# Mutating a minibinder against an Erysiphaceae SAM domain-containing protein

Our target was a SAM domain-containing protein from Erysiphaceae.

Target sequence: MPVSLSRALFDLGLDEHLAAFSGAGYSSWEKLTTITEQELAALNIRPGNRRKLQRAIARSLNWPDNRPLPSAAELDRFRRS

Starting binder: NEAEENEVVFGGMTRRDLKELTSLIITITLLSQLLGELIAELKRAKRRGSSRRRIRKVKRNITIVSRHIAANTAKLSVALPRVARKVGLALA

Every structure and outcome here was a computational prediction, with nothing measured at the bench.

## 1. S23F and T27M

We began with S23F and T27M in the binder's second helix, which together were predicted to strengthen binding. Both original side chains had only grazed target A19. Now F23 rested against it, while M27 spread across target E16, L18 and A19. The larger nonpolar groups probably buried more surface, though neither could be credited alone. Both were carried forward.

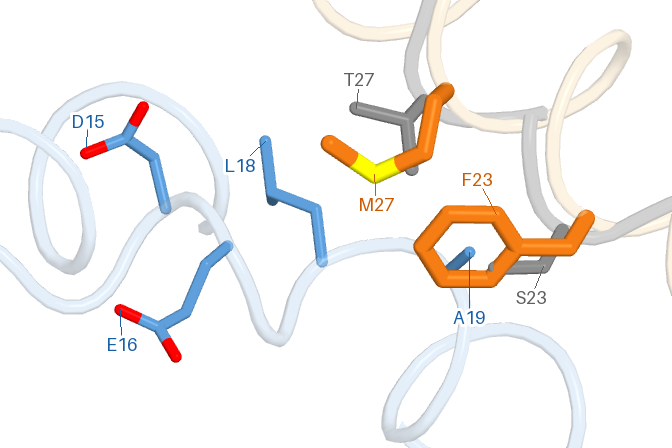
S23F and T27M near target D15, E16, L18 and A19, with old side chains gray, new ones orange and target residues blue. The close-ups each come from a single predicted structure, whose polar contacts are dashed; some don't hold up in repeat predictions, and the text doesn't count them.

## 2. L30V and I64M

Pairing L30V in helix 2 with I64M in helix 3 gave a far poorer predicted binder than the best design so far. L30 had lain against target L18, and I64 against target F10. With both hydrophobic contacts altered, the binder could not be placed reliably, and either mutation might have been responsible.

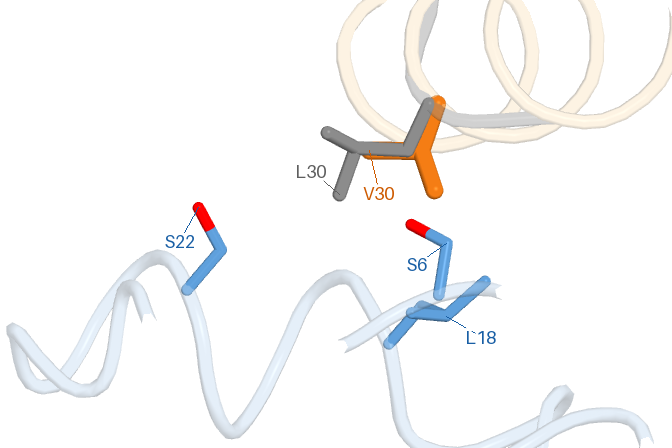
L30V laid onto the earlier pose, near target S6, L18 and S22.

## 3. I26L

Next came I26L in helix 2, and predicted binding was much weaker. I26 had covered target A19, whereas this candidate had no dependable pose. Leucine matches isoleucine in size but branches farther from the backbone, so shape seemed to matter here.

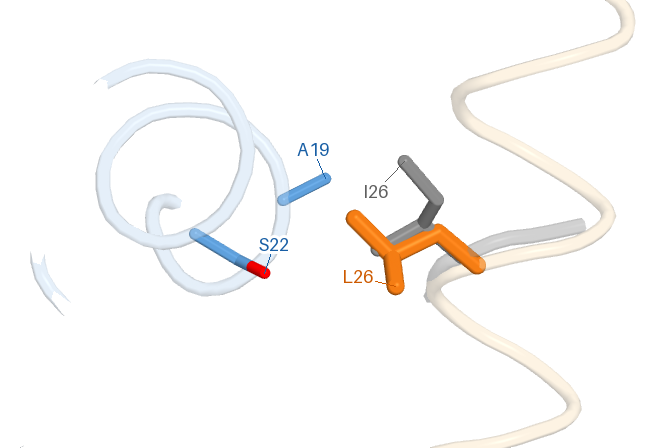
I26L laid onto the earlier pose, beside target A19 and S22.

## 4. E41F

E41F, farther along helix 2, was predicted to be very harmful. E41 had formed a salt bridge with target R7, which an uncharged ring cannot do. No convincing complex emerged, plausibly because the arginine had lost its negative partner.

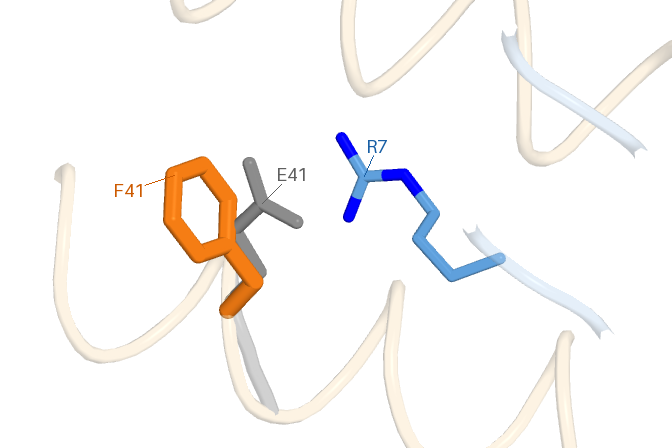
E41F laid onto the earlier pose, with target R7.

## 5. M27L

M27L was predicted to weaken binding sharply. Where methionine had spanned target E16, L18 and A19, leucine reached only L18, and binder L31 also lost its contact with that residue. A shorter, branched side chain apparently covered too little of the patch.

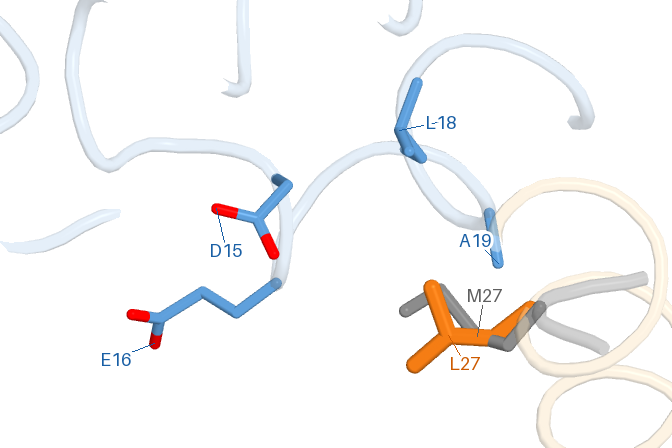
M27L among target D15, E16, L18 and A19.

## 6. M27I and E37L

Combining M27I with E37L, both in helix 2, left predicted binding about the same. The binder, however, sat differently. I27 met target S22 in place of E16, L18 and A19, while position 37 traded a hydrogen bond to target S4 for packing against R7 and F10. A gain might have offset a loss, but the altered pose made that hard to judge. Neither mutation was kept from this candidate.

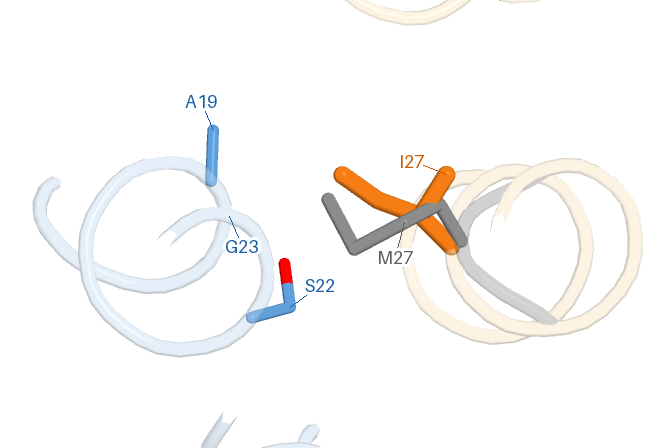
M27I near target A19, S22 and G23, with the old binder laid onto the new pose.

## 7. L38E

With L38E in helix 2, predicted binding was far weaker. L38 had leaned on target R7, and the candidate yielded no trustworthy pose. Glutamate might seem a natural partner for arginine, but arginine also has a hydrocarbon stem, and this position probably depended on nonpolar contact.

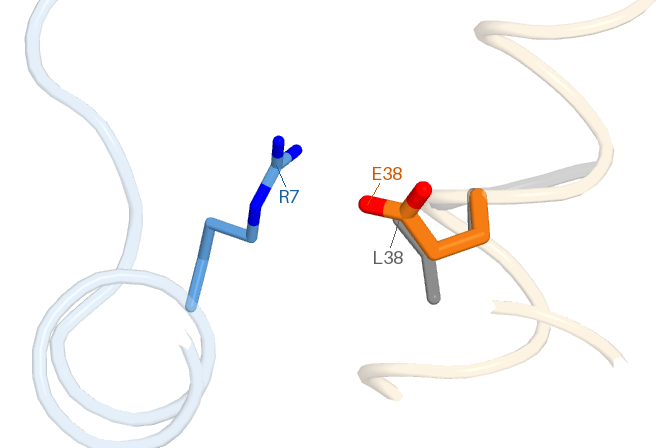
L38E laid onto the earlier pose, beside target R7.

## 8. L30T

L30T made a much poorer predicted binder. L30 had nestled against target L18, and with threonine the binder's placement became uncertain. Like the valine tried earlier, threonine is shorter than leucine and less comfortable in a helix, so reach or helix stability may have suffered.

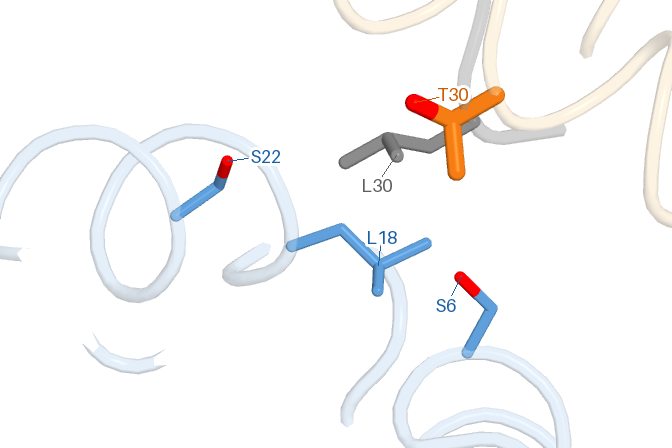
L30T laid onto the earlier pose, near target S6, L18 and S22.

## 9. F23S and M27A

Together, F23S and M27A were predicted to be harmful. S23 still met target A19 and added S22, while A27 kept target L18 and A19 but missed E16. Elsewhere, binder I26 moved from target A19 to S22, binder K19 reached target G23, and the backbone of binder L30 hydrogen-bonded to target S6. Binder E37 lost its bond to target S4. The new contacts apparently could not replace what the larger side chains had supplied.

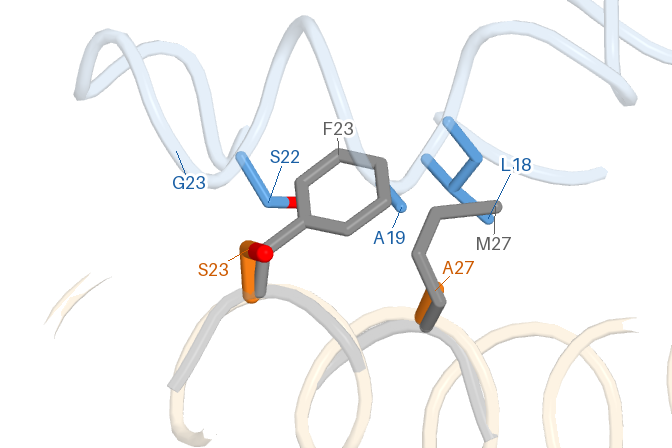
F23S and M27A near target L18, A19, S22 and G23, with the old binder laid onto the new pose.

## 10. L38P

L38P was predicted to weaken binding greatly. It removed the leucine that had rested on target R7, and no reliable complex remained to inspect. Proline lacks the backbone hydrogen that a helix uses for bonding, so it may also have distorted helix 2.

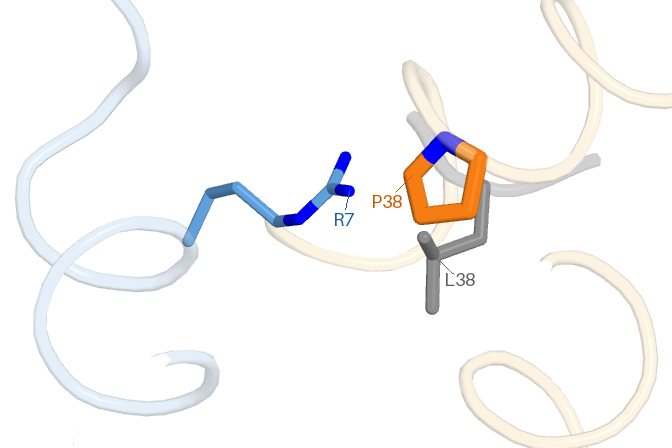
L38P laid onto the earlier pose, with target R7.

## 11. H68K

H68K, in helix 3, gave a better predicted binder. Histidine's hydrogen bond to target D15 became a salt bridge from lysine, whose flexible chain and dependable positive charge suit an aspartate. That pairing seemingly outweighed the loss of contact between binder L31 and target L18. H68K joined S23F and T27M in the best design so far.

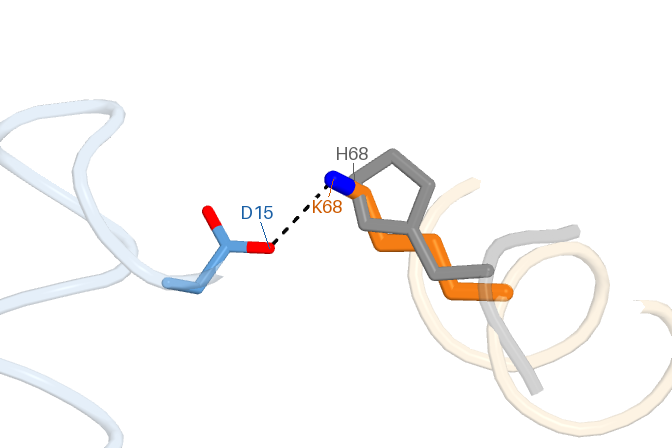
H68K beside target D15.

## 12. I26N and E37D

With I26N and E37D, predicted binding was weaker. N26 only brushed target A19, which isoleucine had covered, and D37 scarcely reached target S4, to which glutamate had hydrogen-bonded. Added polarity at one site, a shorter chain at the other, or both could have been the cause.

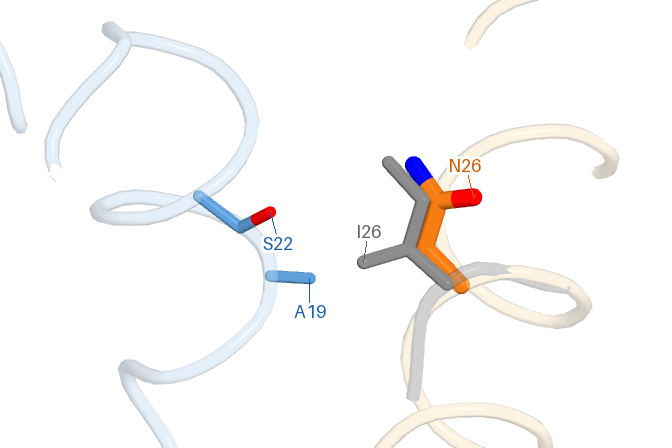
I26N near target A19 and S22.

## 13. L34Y

L34Y, in the middle of helix 2, was predicted to be harmful. Tyrosine touched target S6, R7 and F10 just as leucine had, but binder L38 lost contact with R7. Perhaps the bulkier ring kept its own partners at its neighbor's expense.

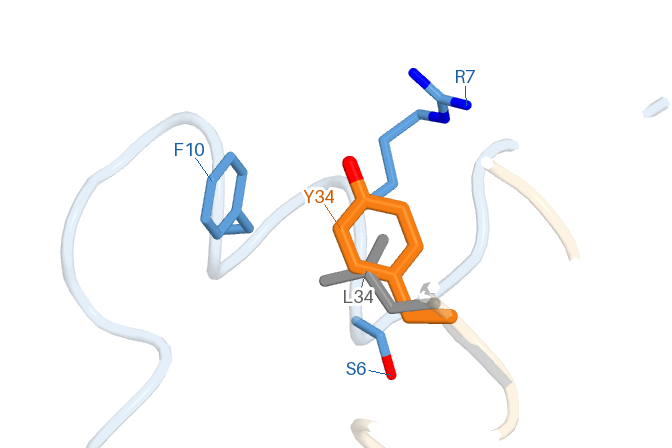
L34Y among target S6, R7 and F10.

## 14. F23L

F23L was predicted to be harmless, leaving binding about level. Leucine lay against target A19 as phenylalanine had, suggesting that this contact did not require an aromatic ring. The best design so far kept F23.

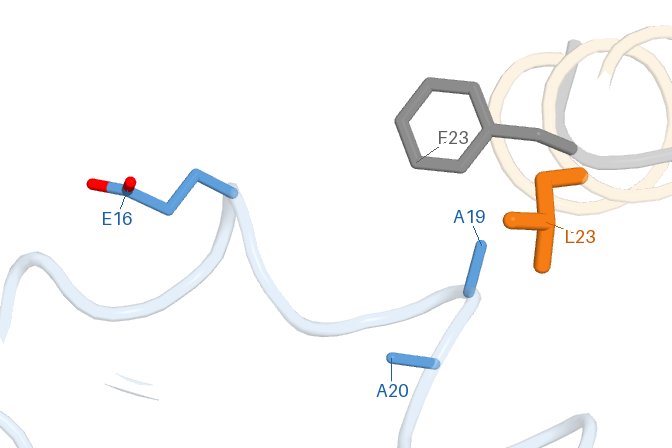
F23L near target E16, A19 and A20.

## 15. E5L

E5L, in helix 1, made little difference to predicted binding. Neither side chain had a lasting contact with the target, which probably explained why removing a charge was tolerated. The mutation was not retained.

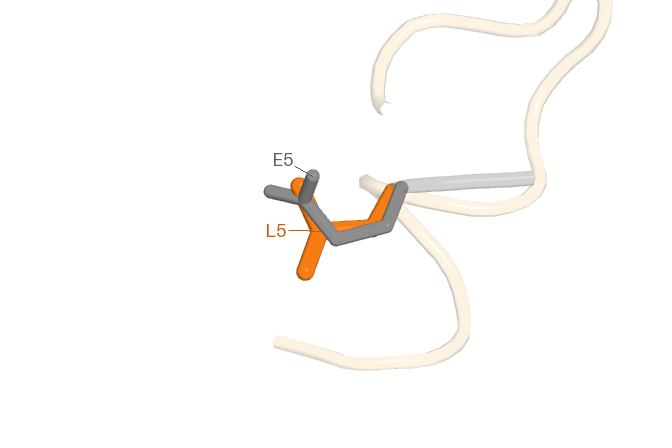
E5L, with no target residue close enough to be drawn.

## 16. L34F and K68N

The candidate carrying L34F and K68N was a far poorer predicted binder. L34 had fitted against target S6, R7 and F10, and K68 had paired with target D15. Crowding from the ring and loss of the salt bridge were both plausible causes, but the mutations came together and left no credible pose to examine.

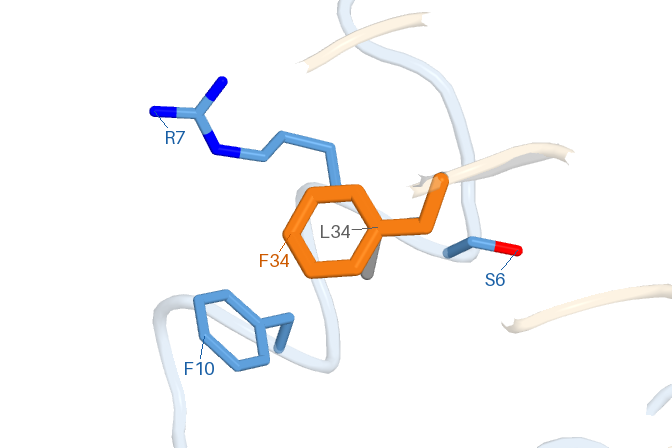
L34F laid onto the earlier pose, near target S6, R7 and F10.

## 17. F23S and M27F

F23S with M27F left predicted binding essentially unchanged. S23 hardly reached target A19, while F27 kept target E16 and L18 and exchanged A19 for D15. Serine at 23 had fared worse alongside alanine at 27, so a large side chain reaching E16 may have compensated here. The best design so far retained F23 and M27.

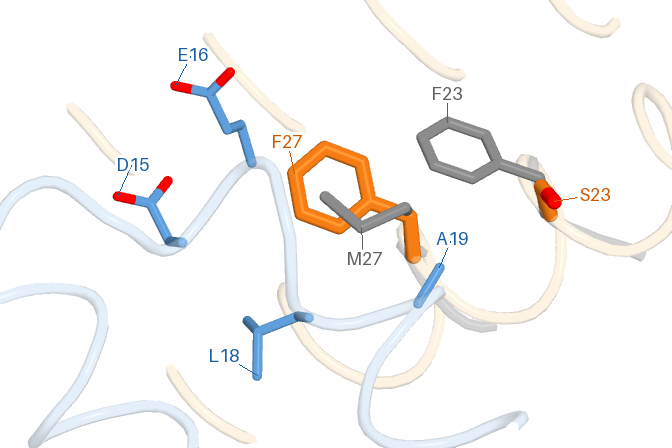
F23S and M27F near target D15, E16, L18 and A19.

## 18. E37L

E37L, this time alone, was predicted to be helpful. It gave up the hydrogen bond to target S4 and settled against target V3 and R7. Binder L30 also gained target M1, while binder L34 let go of target S6. Nonpolar packing was apparently worth more here than the polar bond, and E37L was kept.

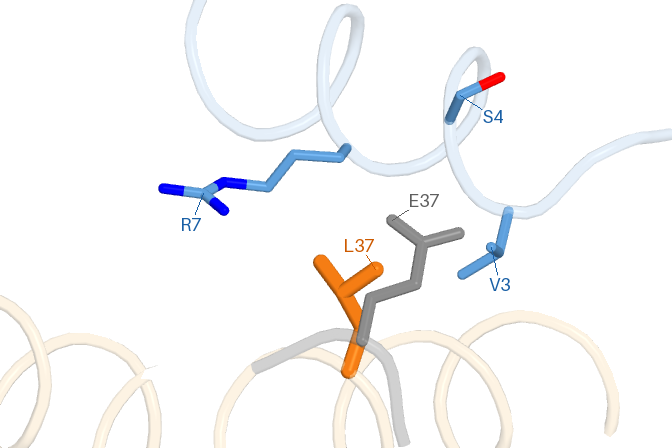
E37L among target V3, S4 and R7.

## The resulting design and what the predictions favored

The best design overall carried S23F, T27M, E37L and H68K, and its predicted binding was far stronger than that of the starting binder, with a confidently modelled interface.

Final binder: NEAEENEVVFGGMTRRDLKELTFLIIMITLLSQLLGLLIAELKRAKRRGSSRRRIRKVKRNITIVSRKIAANTAKLSVALPRVARKVGLALA

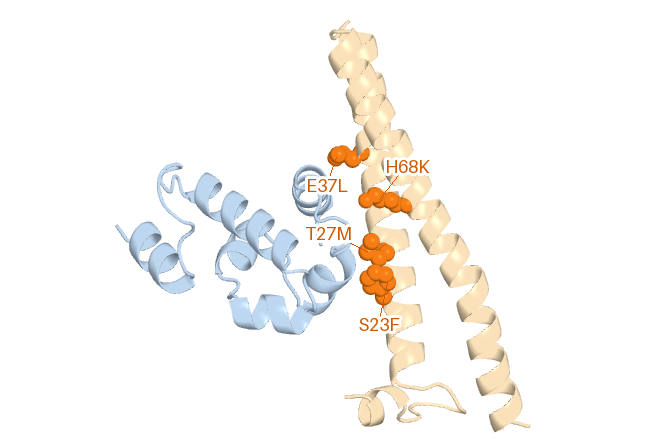
The whole final complex, with the target pale blue, the binder pale orange and the side chains from S23F, T27M, E37L and H68K as orange spheres.

So what did this target want? The predictions favored a hydrophobic face along binder helix 2. Over target A19, that meant phenylalanine or leucine at 23 and isoleucine at 26. Position 27 did best with a large side chain reaching target E16 and L18, either methionine or, in one combination, phenylalanine. Leucines suited the rest of that face: 30 against target M1 and L18, 34 against R7 and F10, 37 against V3 and R7, and 38 against R7. From helix 3, binder N61, I64 and V65 gathered around target F10, though none was tested alone.

The predictions also favored two charge pairs, binder E41 with target R7 and binder K68 with target D15. They argued against leucine at 26 or 27, a shorter side chain at 30, an aromatic ring at 34 or 41, and glutamate or proline at 38. Around target R7 in particular, the favored arrangement was an acidic partner at 41 and leucines at 34, 37 and 38.